# Mutating an antibody against a MafI family immunity protein

The target is a MafI family immunity protein from Streptomycetaceae, possibly a single domain of it.

Target sequence: MTVDRGAVQASWNRTRNHLDAARAHLTGLANIDLSATLEFLEHNELELAFDCLVDLGHDLDLPLAFWQHLDRAAREMGLYSDALHTPHLTAADLCRRHLAAASEQERPPLTR

The site centers on target residues N44 to L48, a partly helical stretch containing the acidic E45 and E47, and on a helix bearing R5 and W12. The binder is an antibody Fv.

Starting design: VH: QITLKESGPTLVKPTQTLTLTCTVSGFSLRSYDIHWIRQPPGKALEWLGVIWRNGGTDYNAAFMSRLTITKDNSKNQVVLTMNNMDPVDTATYYCARLPSSGFYLRYWGQGTLVTVSS VL: DIQMTQSPSSLSASVGDRVTITCKASQDINKWLAWYQQKPGKAPKLLIYDATTRQTGVPDRFSGSGYGTDFTFTISSLQPEDIATYFCQQYYSDSYTFGQGTKLEIK

Binder residues are marked heavy or light and numbered sequentially along each chain. Nothing here is measured in a lab: all structures and outcomes are computed. Each candidate is made from, and compared with, the working design, the best one so far.

## Candidate 1

Do heavy S to E at position 100, heavy F to Y at position 103 and light Y to F at position 92 together enhance binding?

Result: No, predicted binding falls sharply. Heavy S100 hydrogen-bonds to the target backbone at N44, L46 and E47, heavy F103 rests against target R5, V8 and W12, and light Y92 grazes target R5. The variant cannot be placed reliably. Glutamate may be repelled by this acidic stretch, but its effect is not isolated.

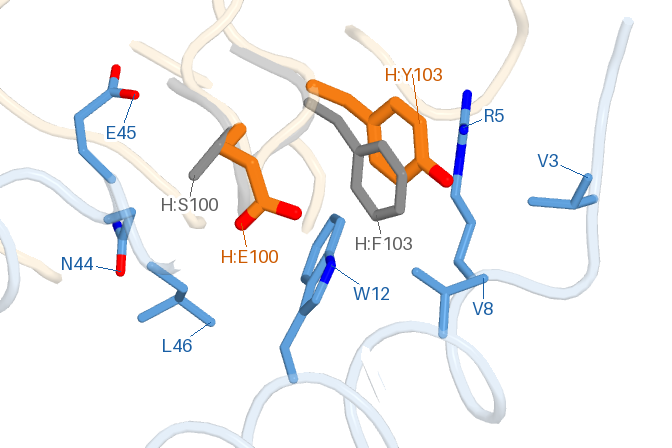
Heavy S to E at position 100 and F to Y at position 103 (old side chains gray, new orange), with target R5, W12 and E45 (blue). Only one of the repeated predictions is pictured each time, with dashes for its possible hydrogen bonds; only those that persist from model to model count as bonds in the text.

## Candidate 2

Would heavy S to Q at position 101 give a stronger or a weaker binder?

Result: Much weaker, by prediction. Heavy S101, in CDR-H3, nestles against target W12, N44 and L46 and pairs its backbone with that of N44. Glutamine yields no dependable pose, perhaps because it is too long for this space.

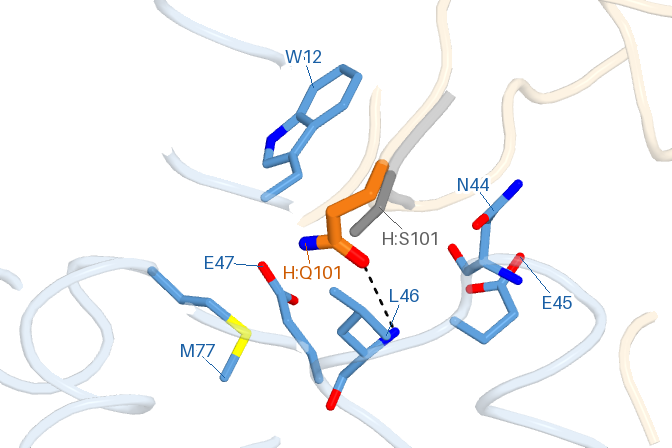
Heavy S to Q at position 101, with target W12, N44 and L46.

## Candidate 3

Claim: heavy S to Q at position 101 with heavy F to T at position 103 makes a better binder. Agree or disagree?

Result: Disagree; it is predicted to bind far worse. Glutamine is already costly alone, and threonine removes the ring lying against target R5, V8 and W12. The new contacts are uncertain.

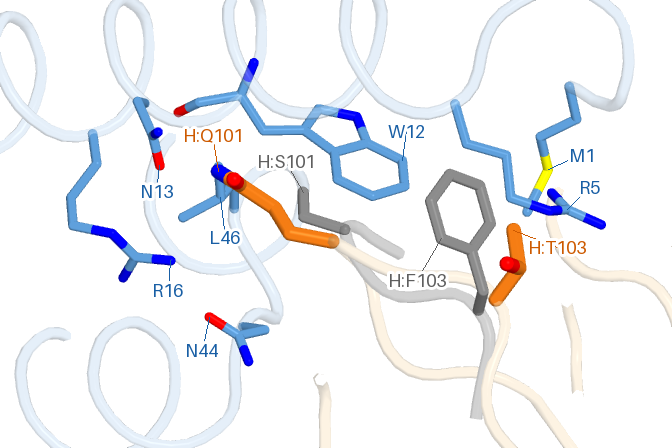
Heavy S to Q at position 101 and F to T at position 103, overlaid on the earlier pose near target R5, W12 and N44.

## Candidate 4

Do heavy R to Y at position 53, heavy F to T at position 103 and light W to N at position 32 make a better binder?

Result: No, a far worse one is predicted. The mutations remove the charge that pairs heavy R53 with target E47, plus two aromatic side chains touching target R5. No reliable pose emerges, and the losses cannot be separated.

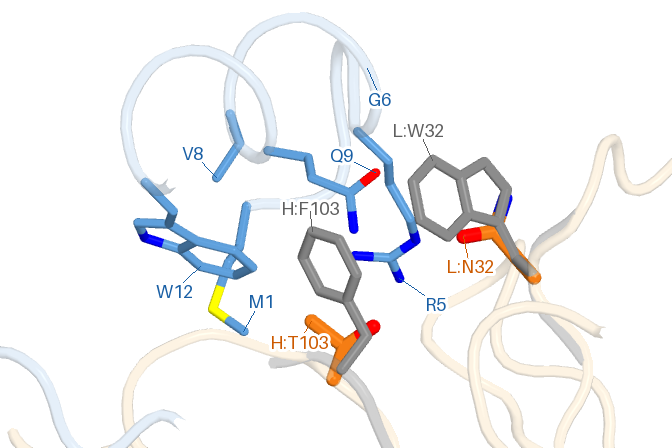
Heavy F to T at position 103 and light W to N at position 32, overlaid on the earlier pose near target R5 and W12.

## Candidate 5

What would you anticipate from heavy Y to H at position 32 with heavy S to N at position 101?

Result: An improvement in predicted binding, so both mutations enter the working design. Heavy N101 keeps serine's contacts and adds a hydrogen bond to the target L46 backbone. Heavy Y32 only skims the target, and histidine makes no lasting contact. Heavy S100 trades two hydrogen bonds to the target backbone for one to target E45, and heavy R53 loses its salt bridge. Either mutation could supply the gain.

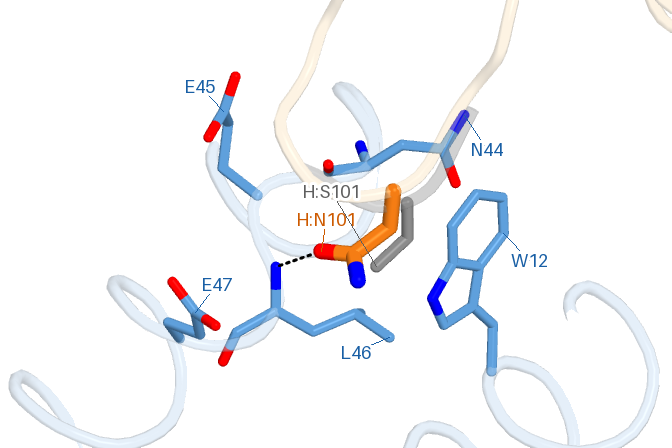
Heavy S to N at position 101, with target W12, N44 and L46.

## Candidate 6

Would heavy S to P at position 28, I to V at position 34 and S to W at position 100 count as affinity maturation?

Result: Yes, predicted affinity rises, and all three are kept. Heavy S100 hydrogen-bonds to target E45, whereas tryptophan spreads over target E45, L46, E47 and M77 and pairs its backbone with target N44. Heavy P28 newly meets target E47, while heavy V34 has no stable contact. Heavy I2 and F27 settle against target L48, though light-chain hydrogen bonds to target Q9 and H43 disappear. Broader packing plausibly outweighs those losses.

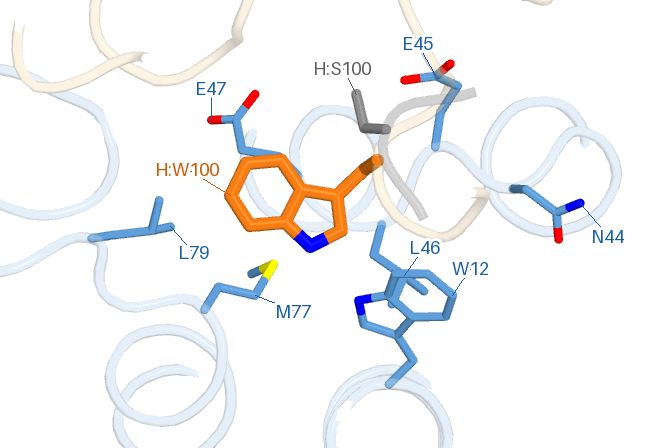
Heavy S to W at position 100, with target E45, L46, E47 and M77.

## Candidate 7

Does heavy W to S at position 100 with heavy N to S at position 101 enhance binding?

Result: No, it reduces predicted binding. Several polar contacts return, including the salt bridge from heavy R53 to target E47. But heavy position 100 stops covering target M77, and heavy position 101 loses asparagine's extra hydrogen bonds. The recovered bonds apparently do not compensate.

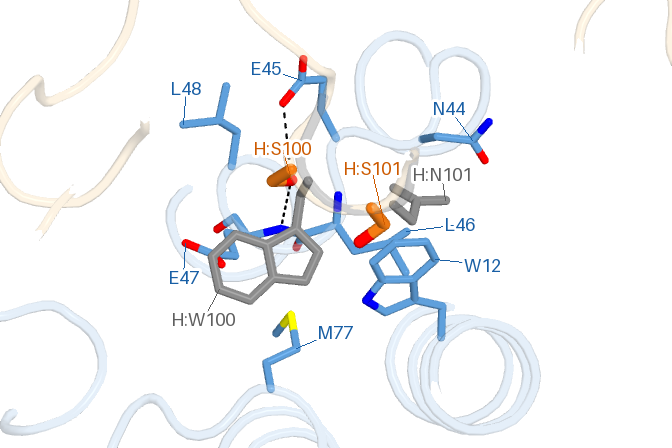
Heavy W to S at position 100 and N to S at position 101, with target N44, E47 and M77.

## Candidate 8

Would heavy N to T at position 101 with light D to W at position 94 give a stronger or a weaker binder?

Result: Far weaker, the prediction suggests. Heavy T101 still touches target W12 and L46 but lacks asparagine's bonds to the target E45 and L46 backbone. In CDR-L3, light W94 leans on target M1, replacing a salt bridge with target R5. Either loss could matter.

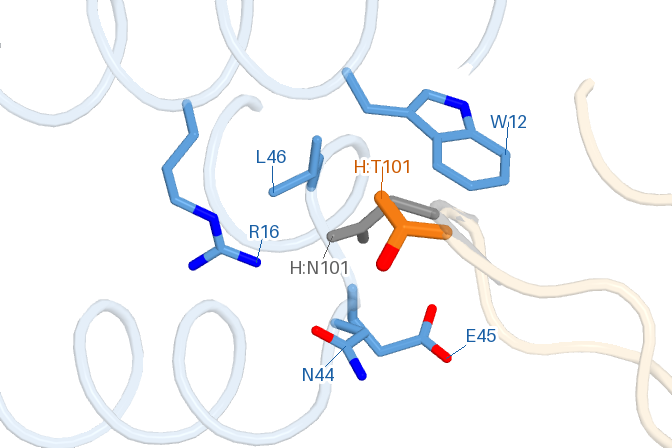
Heavy N to T at position 101, with target W12, N44 and L46.

## Candidate 9

Claim: heavy W to L at position 100 improves on the working design. Agree or disagree?

Result: Disagree; predicted binding is worse. Leucine reaches target E47 but gives up tryptophan's packing against target E45, L46 and M77. Heavy I2 and F27 also leave target L48. Hydrophobicity alone seems insufficient here, and the breadth of the ring probably matters.

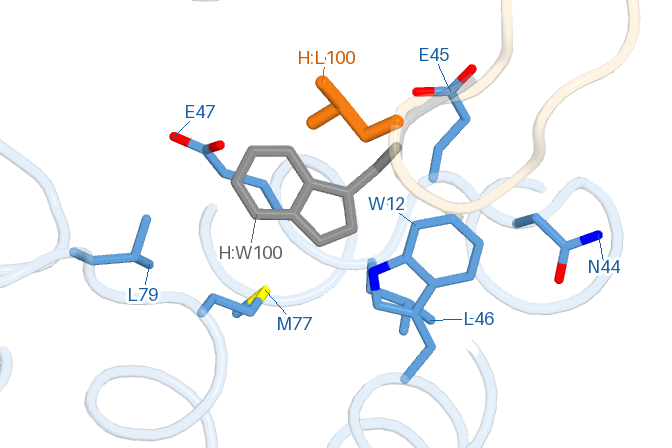
Heavy W to L at position 100, with target L46, E47 and M77.

## Candidate 10

Does heavy F to T at position 103 alone make a better binder?

Result: No, a much worse one is expected. This mutation by itself leaves no trustworthy pose. A small polar side chain presumably cannot replace the phenyl ring across target R5, V8 and W12.

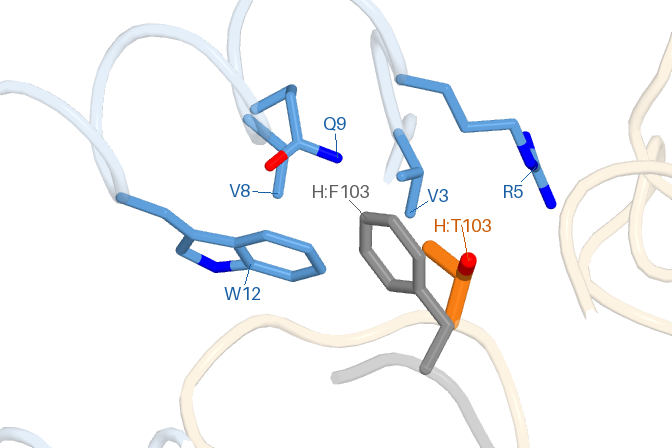
Heavy F to T at position 103, with target R5, V8 and W12.

## Candidate 11

What would you anticipate from heavy P to N at position 28 with light Y to V at position 91?

Result: Essentially no predicted change, so neither is kept. Heavy position 28 loses its contact with target E47, while light K31 and D50 gain hydrogen bonds to target Q9. Light position 91 bonds to target R5 through its backbone, which valine also supplies.

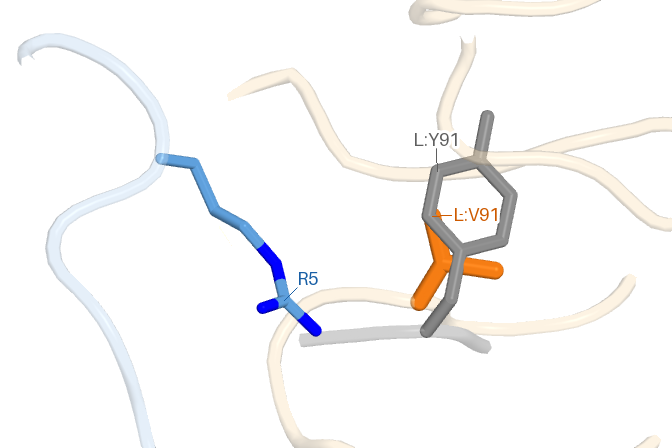
Light Y to V at position 91, with target R5.

## Candidate 12

Would heavy R to N at position 30 be an affinity-maturing mutation?

Result: No, predicted affinity stays flat, and the working design stands. Heavy R30, in CDR-H1, only brushes target L84, T86 and T90, and asparagine holds no contact, so there seems little to lose.

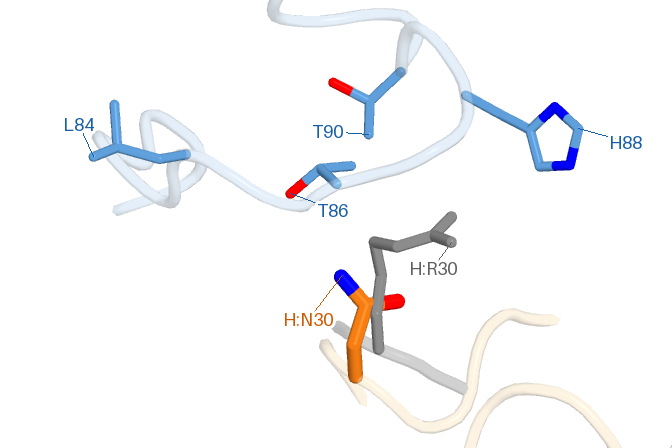
Heavy R to N at position 30, with target L84, T86 and T90.

## Candidate 13

Does heavy N to V at position 101 enhance binding?

Result: Yes, it enhances predicted binding and is carried forward. Valine gives up asparagine's side-chain hydrogen bonds but keeps the backbone pairing and the fit against target W12, N44 and L46. A compact nonpolar group may suit the target's tryptophan and leucine better, and it costs less to remove from water than an amide.

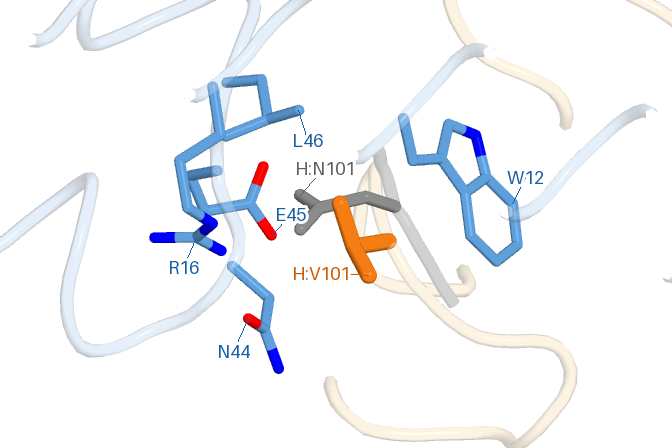
Heavy N to V at position 101, with target W12, N44 and L46.

## Candidate 14

Would heavy S to V at position 31 with heavy P to A at position 99 give a stronger or a weaker binder?

Result: Much weaker, as modelled. Heavy S31 and P99 make only glancing contacts, and the variant has no settled pose, so contacts do not explain the drop. Proline may hold CDR-H3 in shape.

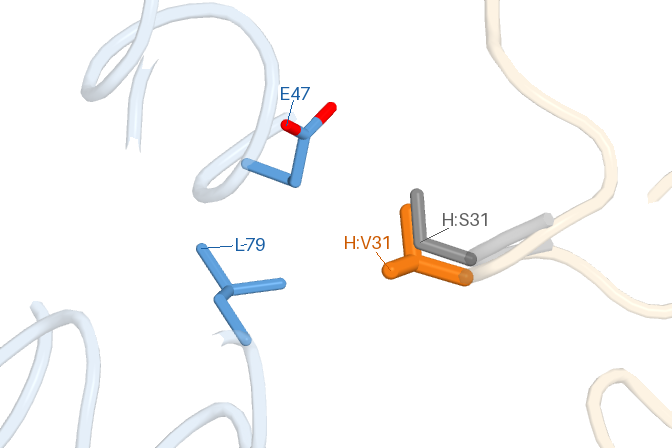
Heavy S to V at position 31, overlaid on the earlier pose near target E47 and L79.

## Candidate 15

Claim: heavy H to L at position 32 with heavy V to G at position 101 binds better. Agree or disagree?

Result: Disagree; computed binding is far worse. In the working design, heavy H32 lies against target E47 and heavy V101 against target W12 and L46. The variant's placement is uncertain. Glycine may leave a gap and loosen the loop, though leucine could share the blame.

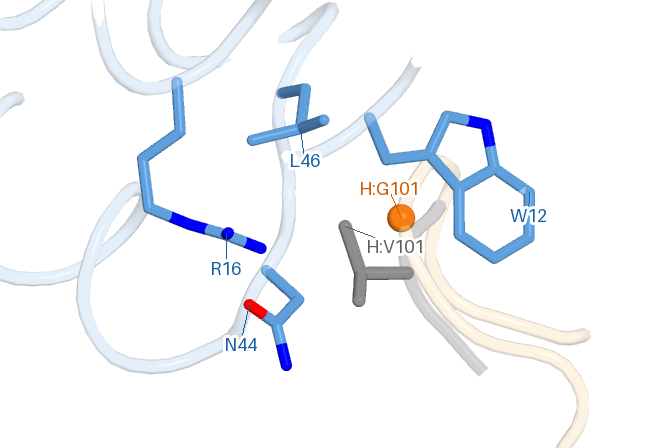
Heavy V to G at position 101, with target W12, N44 and L46.

## Candidate 16

Do heavy S to L at position 31, W to G at position 100 and F to S at position 103 make a better binder?

Result: No, a far worse one is predicted. The rings covering target M77 and W12 both vanish, and no credible pose remains. Since replacing either ring alone is costly, they are likelier causes than the leucine.

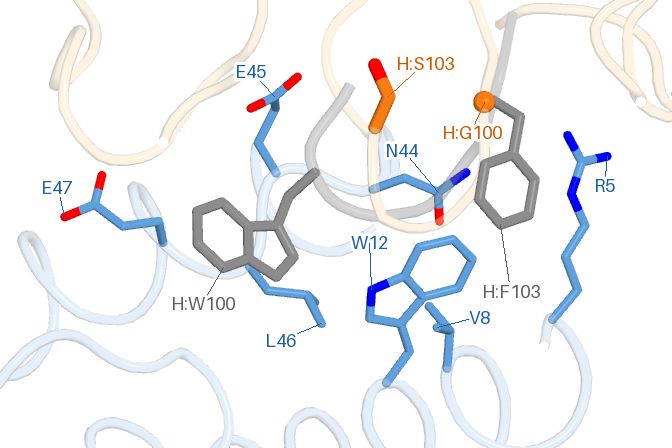
Heavy W to G at position 100 and F to S at position 103, overlaid on the earlier pose near target R5, W12 and E47.

## Candidate 17

What would you anticipate from heavy S to L at position 31 with light Y to E at position 91?

Result: A predicted improvement, and both join the working design. Heavy L31 packs against target E47 and L79, which serine hardly reaches, and heavy H32 gains a hydrogen bond to target E47. Light E91 retains the backbone bond to target R5; its charge may complement that arginine, though no salt bridge appears. Neither mutation can claim sole credit.

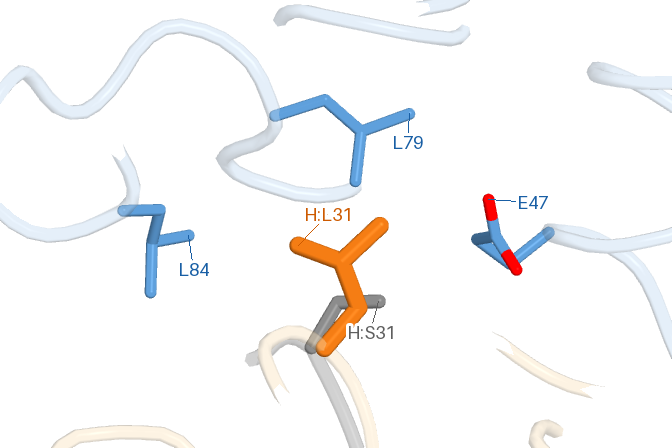
Heavy S to L at position 31, with target E47, L79 and L84.

## Candidate 18

Would heavy F to S at position 103 with heavy Y to N at position 104 mature affinity?

Result: No, it severely erodes predicted affinity. One lost ring lies against target R5 and W12, and the other carries a hydrogen bond to target N44. The variant cannot be positioned with confidence, consistent with the other replacements of heavy F103.

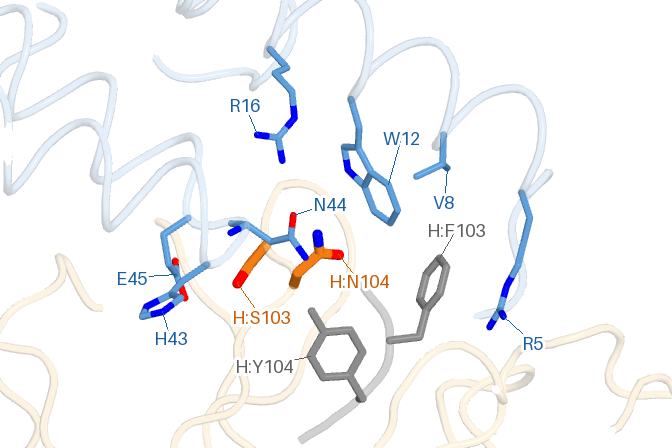
Heavy F to S at position 103 and Y to N at position 104, overlaid on the earlier pose near target R5, W12 and N44.

## What this target wants

Candidate 17 is the best overall, with a confidently modelled interface and far better predicted binding than the start. Its new residues are heavy P28, L31, H32, V34, W100 and V101, and light E91.

Final design: VH: QITLKESGPTLVKPTQTLTLTCTVSGFPLRLHDVHWIRQPPGKALEWLGVIWRNGGTDYNAAFMSRLTITKDNSKNQVVLTMNNMDPVDTATYYCARLPWVGFYLRYWGQGTLVTVSS VL: DIQMTQSPSSLSASVGDRVTITCKASQDINKWLAWYQQKPGKAPKLLIYDATTRQTGVPDRFSGSGYGTDFTFTISSLQPEDIATYFCQQEYSDSYTFGQGTKLEIK

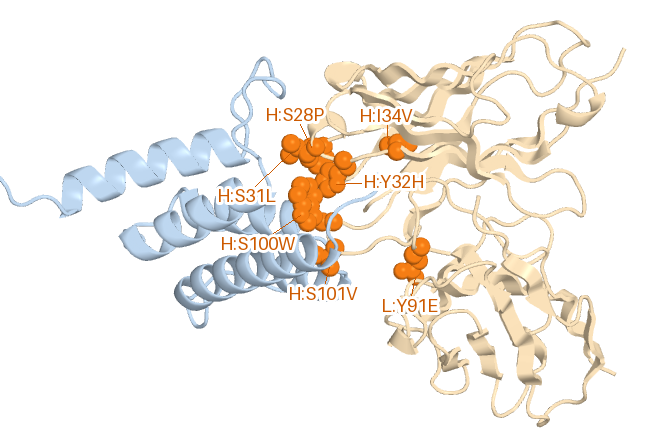
The final complex, with the target pale blue, the binder pale orange and side chains that differ from the start as orange spheres.

The predictions favor an interface carried by CDR-H3: a broad tryptophan at heavy position 100 reaching target M77, a compact valine at heavy position 101 against target W12 and L46, and phenylalanine at heavy position 103 across target R5 and W12. Single mutations support each choice.

Polar contacts surround this core, although none of the following is tested alone. Heavy R97 and Y107 engage target E45, heavy Y104 and light Y49 bond to target N44, and the CDR-L3 backbone holds target R5. Added CDR-H1 packing around target E47 and L79 accompanies gains, while heavy positions 28 and 30 and light position 91 appear tolerant.

The predictions argue against shrinking heavy W100 or F103 and against glutamine at heavy position 101. Less certainly, because these occur only in combinations, they disfavor an acid at heavy position 100, glycine at heavy position 101, and replacing heavy P99 or Y104. In the core, they favor a close fit over extra hydrogen bonds.